# Side-chain swaps in a minibinder against a Paracholeplasma GNAT acetyltransferase

## The starting design and how it sits

The starting design is a 69-residue minibinder that presents its third strand and second helix to a GNAT family N-acetyltransferase from Paracholeplasma. No binding was measured: every structure here is a prediction, and every outcome is inferred from those structures.

Target sequence, possibly one domain of the protein: MERIVTKRLVLRALKPSDAAAMFDYAKTDEVGPQAGWTPHKSVEESANILNYMIRTNEVWGITTRDNDTLIGTIGLHKDEDEKSTFRSLGYVLHPAYHGQGLMTEAVKALIVYAFEQTNIDIIGCGHFTDNIASQRVIEKCGFIYQKNIEKDFNLFGFKVRKTCAEYEITIDMYKENKLLWQQH

Starting binder sequence: GLPPNLRLDPASAREIERQLREVYADKPYEPIRVEARPGALVINIDGFEWELEKAADALELVRRIRDAR

Here is the predicted structure of the unmutated complex.
Amino acid sequence: MERIVTKRLVLRALKPSDAAAMFDYAKTDEVGPQAGWTPHKSVEESANILNYMIRTNEVWGITTRDNDTLIGTIGLHKDEDEKSTFRSLGYVLHPAYHGQGLMTEAVKALIVYAFEQTNIDIIGCGHFTDNIASQRVIEKCGFIYQKNIEKDFNLFGFKVRKTCAEYEITIDMYKENKLLWQQH
Amino acid sequence: GLPPNLRLDPASAREIERQLREVYADKPYEPIRVEARPGALVINIDGFEWELEKAADALELVRRIRDAR
């Protein structure tokens, strides 16, 4: 897992010792439900999910530059086709770090990494249509709206159906924007 | 019995809504709406909507939300 450093953040490999910090934000109803998952009930649950994330090697831990304590995660998830060049972007951040542009900073850095250092051609991302904070992050990162879809989620052991706005950014759109920046 | 006998009716919807407002007492303006429809209780919290075809599931949902807070 490549280490990615930004102005204020480090995106690093997750490690088993992150479980307690993960539980600290994952236990609240302020994080998981808006990302489609139920708050964690215990550090052991967080540790099990963390071990799964480590095995799949699709998810970075987010920390600040001065403190290695985990404050969130950001991932590029494969679909069923192992040869696919498409990835689904997902992310969460500890509530204490919301509203500071940190997730936008992390997402932009991961997009640069994906298109410049891997074979990824398309990144998809979505948000619940009523999640304005996520909408702002996605739009600031250059994603283009595609459609709304209905998705089923399991929250608290029961099915919830939500309308999700789905977006994409392609390597061609990335290259076009990069060239414009480089002209100045 | 000990626990309330809930049905898929308006009185049960009002009871579930009261319990959820107690769970969210620290957030008194949390959008909560519970409605009885034919064959279901429909629970909406902050835009998340559950359609529950068994009244016992509404009680279980409230319990699990309470435990997560």
């Amino acid at each position: 897992m490549e280490r990615i450093v930004t102005k204020r953040l480090v995106l690093r490999a997750l490690k088993p010792s992150d479980a307690a910090a993960m539980f600290d934000y994952a236990k609240t109803d302020e994080v998981g439900p808006q990302a489609g998952w139920t708050p964690h009930k215990s550090v052991e649950e967080s540790a099990n999910i963390l071990n799964y994330m480590i095995r799949t090697n699709e998810v970075w831990g987010i920390t600040t530059r001065d403190n290695d304590t985990l404050i969130g995660t950001i991932g590029l998830h494969k679909d069923e086709d192992e040869k696919s060049t498409f990835r689904s972007l997902g992310y969460v951040l500890h509530p204490a770090y919301h509203g500071q542009g940190l997730m936008t900073e992390a997402v932009k850095a991961l997009i640069v990494y994906a298109f410049e250092q891997t074979n990824i051609d398309i990144i998809g991302c979505g948000h619940f249509t009523d999640n304005i904070a996520s909408q702002r992050v996605i739009e600031k990162c250059g994603f283009i709206y595609q459609k709304n879809i209905e998705k089923d989620f399991n929250l608290f052991g029961f099915k919830v159906r939500k309308t999700c706005a789905e977006y994409e950014i392609t390597i061609d759109m990335y290259k076009e924007n990069k060239l414009l920046w480089q002209q100045h | 019995g000990l626990p309330p006998n809930l049905r898929l009716d308006p009185a049960s919807a009002r009871e579930i809504e009261r319990q959820l407002r107690e769970v969210y007492a620290d957030k008194p303006y949390e959008p909560i709406r519970v409605e009885a429809r034919p064959g279901a209780l429909v629970i909406n919290i902050d835009g998340f909507e559950w359609e529950l075809e068994k009244a016992a599931d509404a009680l279980e949902l409230v319990r699990r939300i309470r435990d997560a807070r």

Much of the modelled interface surrounds the target's L155 to K162, where two strand segments are joined by a loop containing F156. From the binder's third strand, F48 lies among the target's P33, Q34, F128, L155, V160 and K162. Binder W50 covers target L155, F158 and V160 and hydrogen-bonds to the L155 backbone, while the backbone of binder G47 forms a hydrogen bond with target K162.

The target's F158 is surrounded by the binder's W50, L52, D57, E60, L61 and R64, and its F156 by the binder's L61, R64, I65 and A68. Binder R64 also hydrogen-bonds to the F156 backbone. At the binder's C terminus, A68 reaches target P39, and R69 forms a salt bridge with target D29.

Each trial makes one or more swaps in the binder and is compared with the working design, the most favorable one up to that point.

## Trial 1: R64M

R64M is predicted to be severely damaging. In the working design, this helix arginine rests against the target's F156 and F158 and hydrogen-bonds to the F156 backbone. With methionine, the binder can no longer be placed reliably. Methionine offers a long nonpolar chain but no hydrogen-bond donor, which suggests that covering the rings is not enough at this position.

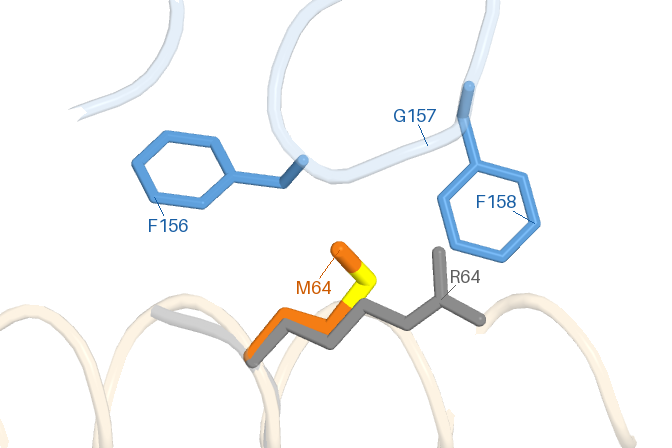
R64M laid onto the earlier pose near target F156, G157 and F158, with the old side chain gray, the new one orange and target residues blue. These views use one predicted model apiece and draw its polar contacts as dashes; the text counts only contacts that most of the models share.

## Trial 2: G47W + R64L

The pair G47W + R64L is also predicted to do severe damage. The loop glycine whose backbone meets target K162 becomes the bulkiest residue, and the polar head at position 64 is again removed. No dependable pose results. Tryptophan may strain the loop, and leucine cannot donate a hydrogen bond to target F156, but their effects cannot be separated.

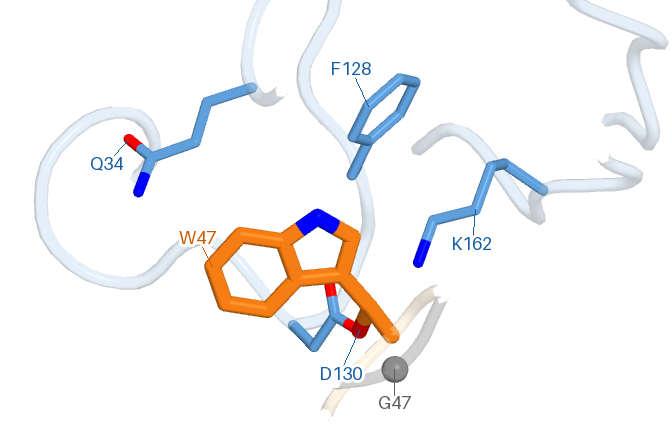
G47W near target Q34, F128, D130 and K162.

## Trial 3: L52I + D57Q

For L52I + D57Q, the prediction is strongly damaging. Both original residues touch the target's F158, one from the third strand and one from the second helix, and the variant has no well-defined placement. Isoleucine branches closer to the backbone than leucine, while glutamine is longer than aspartate and uncharged. Either could upset the fit around the ring. The starting design remains the working design.

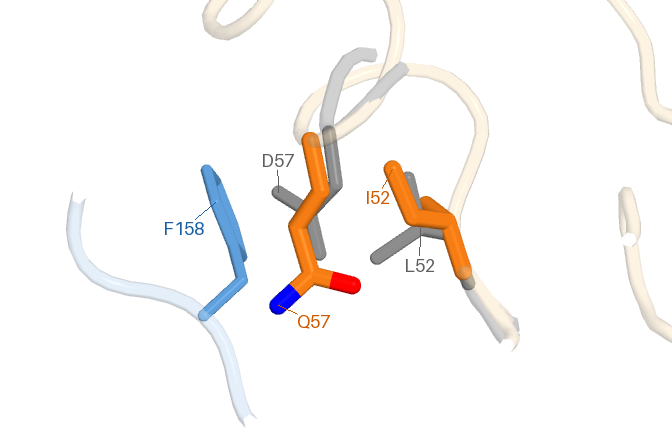
L52I + D57Q laid onto the earlier pose beside target F158.

## Trial 4: E49S

E49S is predicted to be advantageous and is carried forward. Position 49 lies between the binder's F48 and W50 in the strand, and both glutamate and serine only graze the target's K159, V160 and R161. The contacts do not explain the gain. Nor does simple charge pairing, which would favor glutamate near these basic residues.

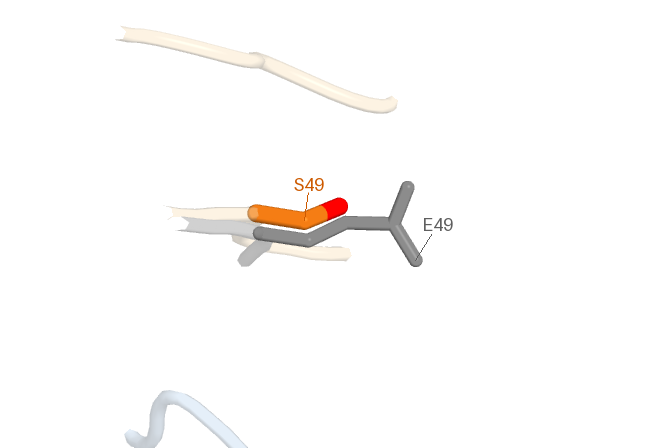
E49S, with no target residue near enough to be drawn.

## Trial 5: I65Y

Severe damage is predicted for I65Y. Tyrosine keeps this helix position in contact with target F156, but the neighboring binder R64 loses its contact with target F158. Elsewhere, binder Y24 gains a hydrogen bond to target D29, and binder K27 gains a salt bridge with target E30. The larger ring may disturb how the helix sits, at a cost that these new polar contacts do not repay.

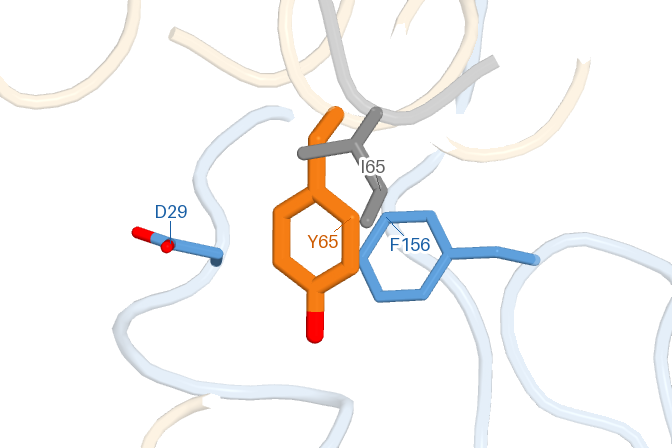
I65Y near target D29 and F156.

## Trial 6: G47E

G47E is predicted to be highly damaging. Glutamate might be expected to pair with target K162, yet the binder loses its reliable pose, so the original backbone hydrogen bond can no longer be traced. Glycine can adopt backbone angles that other residues find costly, and it needs very little room. Either property could be what this loop requires, and both fit the earlier result with tryptophan.

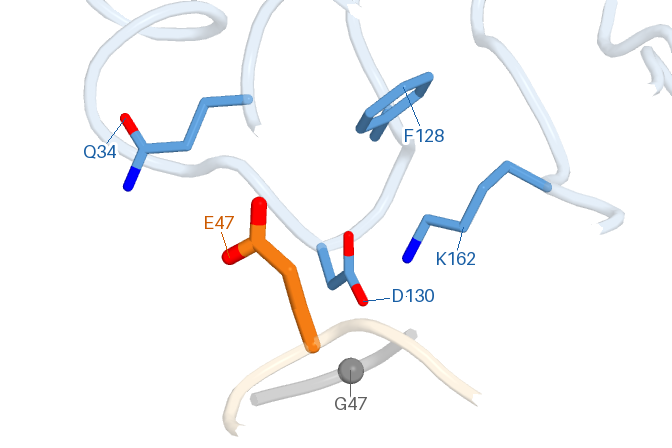
G47E near target Q34, F128, D130 and K162.

## Trial 7: A68H

A68H is predicted to be an advantageous swap, and it joins E49S in the working design. Just before the swap, this alanine at the end of the second helix touches only target F156. Histidine keeps that contact, reaches the target's P39 and K41, and hydrogen-bonds to the P39 backbone. A ring that can both cover a surface and form a hydrogen bond seems well suited to this partly polar target loop.

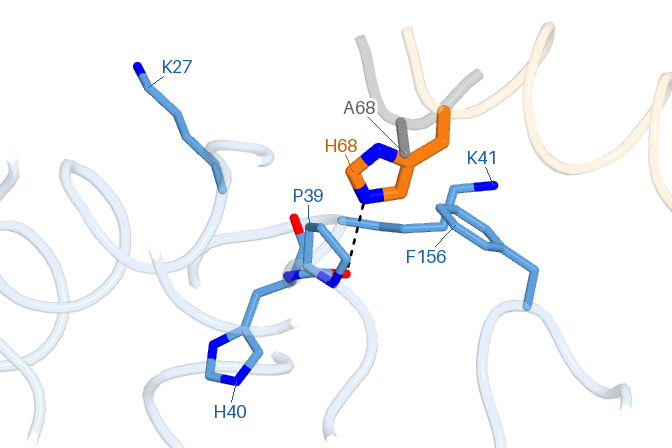
A68H near target K27, P39, H40, K41 and F156.

## Trial 8: P10D + D46G

Together, P10D + D46G are predicted to be advantageous, and both are kept. Position 10 is in the first helix and position 46 is in the loop before the third strand. Neither makes lasting contact with the target before or after, so the contacts leave the gain unexplained. Aspartate often suits the beginning of a helix, and glycine may ease a turn, but neither swap can be credited individually.

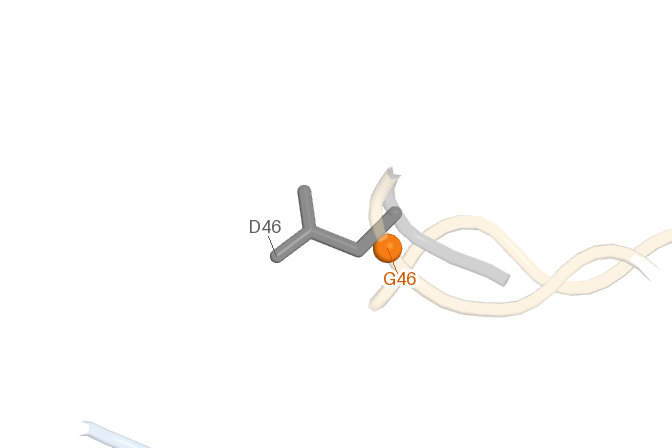
D46G, with no target residue near enough to be drawn.

## Trial 9: H68A

The reversal H68A is predicted to be damaging. In the working design, histidine meets the target's T38, P39, K41 and F156. Alanine still touches P39 and F156 but gives up T38, K41 and the hydrogen bond to the P39 backbone. Histidine is thus favored in two sequence backgrounds, which strengthens the inference that its reach into this loop matters, and it is retained.

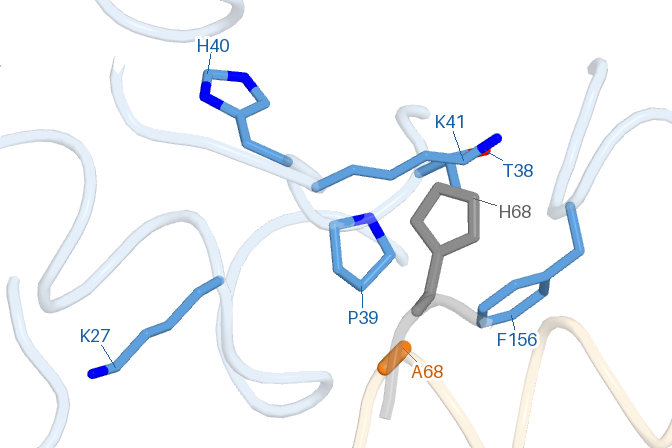
H68A near target T38, P39, K41 and F156.

## Trial 10: F48W + R64K

F48W + R64K is predicted to be severely damaging. Tryptophan at 48 keeps most of phenylalanine's partners but loses target Q34. Lysine at 64 still lies against target F156, without the backbone hydrogen bond or the F158 contact, and binder L61 also loses touch with F156. Both swaps preserve the chemical class, yet both parts of the interface loosen. The loss cannot be assigned to either one.

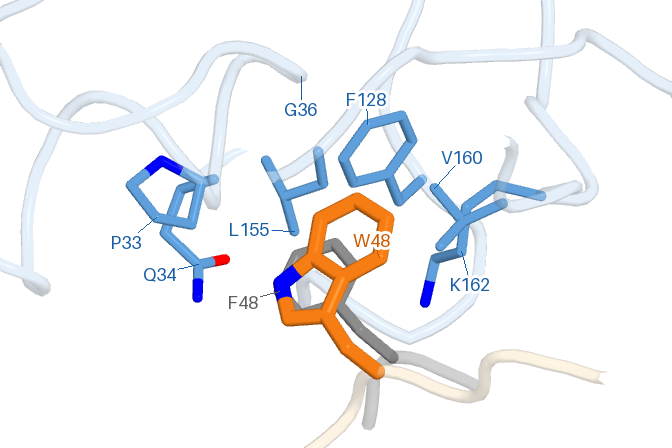
F48W among target P33, Q34, F128, L155, V160 and K162.

## Trial 11: R69D

A damaging effect is predicted for R69D. The binder's terminal arginine forms a salt bridge with target D29, whereas aspartate finds no lasting partner. The swap removes an attraction and puts a negative charge near an acidic part of the target, and either could account for the loss.

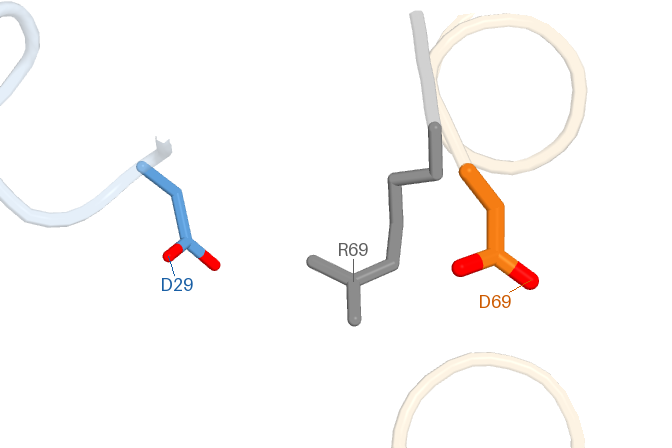
R69D near target D29.

## Trial 12: S49R + D57E

The combination S49R + D57E is predicted to be damaging. Arginine at 49, like serine, only brushes the target's K159, V160 and R161, and glutamate at 57 still touches target F158. Elsewhere, a salt bridge present in the working design, between binder K27 and target D29, disappears. Positive charge near the basic target strand, a longer acid at 57 or the lost bridge might each contribute.

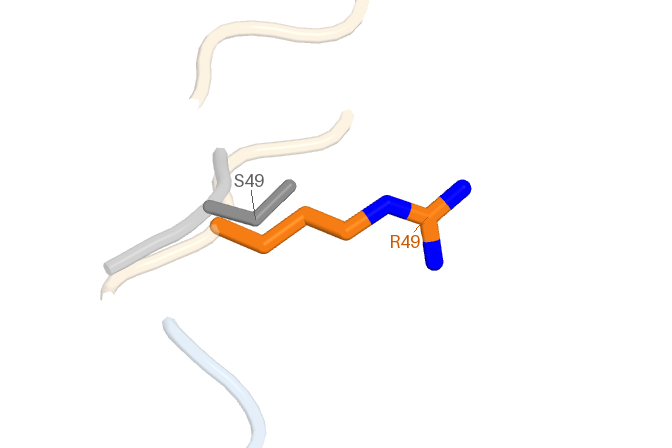
S49R, with no target residue near enough to be drawn.

## Trial 13: N5S

N5S is predicted to be tolerated, with no clear gain, and is not carried forward. Neither asparagine nor serine in this N-terminal loop engages the target consistently. A salt bridge appears between binder K27 and target E30, but it brings no evident benefit.

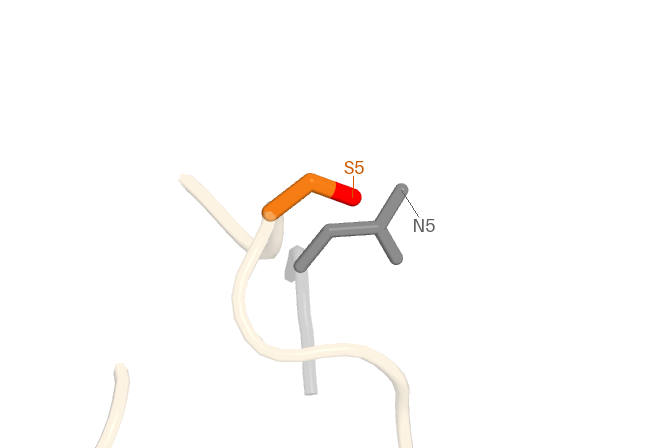
N5S, with no target residue near enough to be drawn.

## Trial 14: E60L + R64N

E60L + R64N is predicted to be roughly neutral, so the working design stands. Leucine at 60 keeps glutamate's contact with target F158. Asparagine at 64 no longer reaches F158, and binder L61 loses target F156, but asparagine both touches F156 and preserves the hydrogen bond to its backbone.

Of the replacements tried at 64, only this one shows that bond, and only this one is tolerated. The bond may therefore matter more than the positive charge, although leucine at 60 could be compensating for some loss.

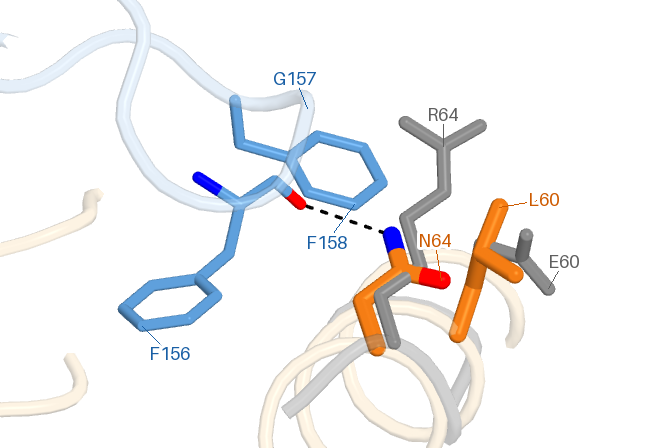
E60L + R64N near target F156, G157 and F158.

## Trial 15: E15Q + R21K

Little change is predicted for E15Q + R21K, a tolerated pair that is not adopted. Both positions lie in the first helix and have no persistent target contact in either version. Exchanging one polar side chain for a similar one appears to matter little here.

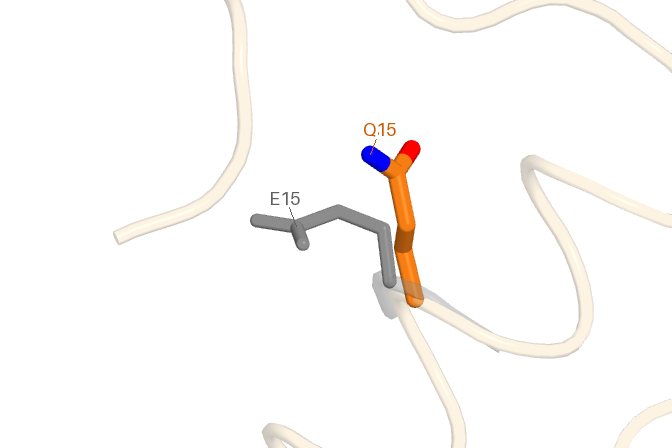
E15Q, with no target residue near enough to be drawn.

## Trial 16: L6D

L6D is predicted to be tolerated and leaves the working design in place. Replacing a hydrophobic residue with an acid is a substantial chemical change, but neither side chain at this N-terminal loop position holds on to the target, which probably explains the indifference.

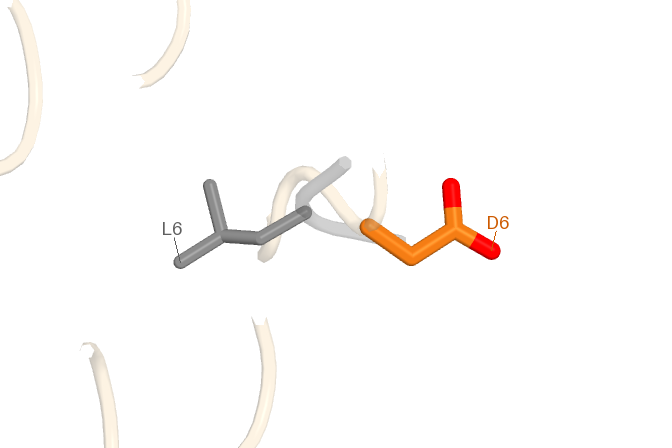
L6D, with no target residue near enough to be drawn.

## Trial 17: L52E

For L52E, the predicted effect is severely damaging. Leucine provides a nonpolar surface for target F158, and with glutamate the complex has no trustworthy arrangement. Partly burying a carboxylate against an aromatic ring is likely to be costly. The earlier pair containing isoleucine also lost its pose, so shape may matter as well, though D57Q confounds that comparison.

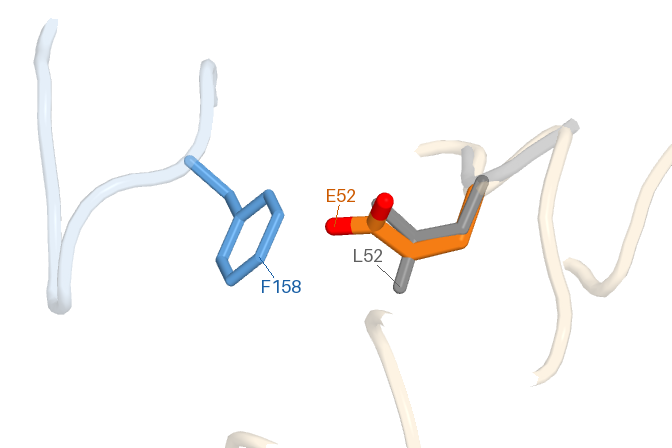
L52E laid onto the earlier pose beside target F158.

## Trial 18: D57A

D57A is predicted to be strongly damaging. Alanine still touches target F158, as aspartate does, and binder K27 gains a salt bridge with target E30, so the contacts do not account for the loss. The pairs containing glutamine or glutamate here were also unfavorable. A short acidic side chain may help organize the binder around F158, although that role is only an inference.

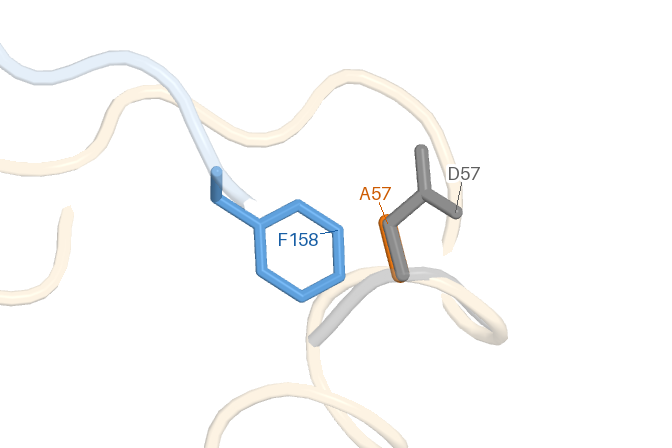
D57A beside target F158.

## The final design

The best design overall is the one reached in trial 8, carrying P10D + D46G + E49S + A68H. It is predicted to be far more favorable than the start, and its interface is modelled with confidence. It keeps the original contacts, extends H68 into the target's T38 to K41 loop, brings W50 against target F156 and adds a salt bridge from binder K27 to target D29.

Final binder sequence: GLPPNLRLDDASAREIERQLREVYADKPYEPIRVEARPGALVINIGGFSWELEKAADALELVRRIRDHR

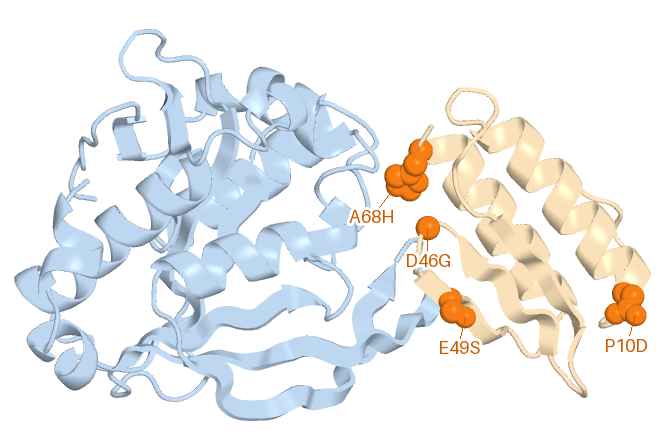
The whole final complex, with the target pale blue, the binder pale orange and side chains that differ from the start as orange spheres.

## What this target wants from a binder

The predictions favor a close fit around the target's F156 and F158, with leucine at binder position 52, aspartate at 57 and isoleucine at 65. Position 64 appears to need a hydrogen-bond donor that reaches the F156 backbone, supplied by arginine or, alongside E60L, asparagine. Binder F48 and W50 provide broad aromatic contact around target L155 and V160, and L61 meets both target rings, though none of these is tested alone.

At the edges, the models prefer glycine at binder position 47 beside target K162, serine at 49, histidine at 68 for the P39 loop and arginine at 69 opposite target D29. The pair D10 and G46 is favored without direct contact, while the swaps tried at 5, 6, 15 and 21 make little difference.

The predictions argue against replacing G47 with a large or charged residue, putting an acid at 52 or 69, shrinking 57 to alanine, enlarging 65 to tyrosine or making 64 purely nonpolar. New peripheral salt bridges are not predicted to make up for unfavorable swaps beside the two target phenylalanines.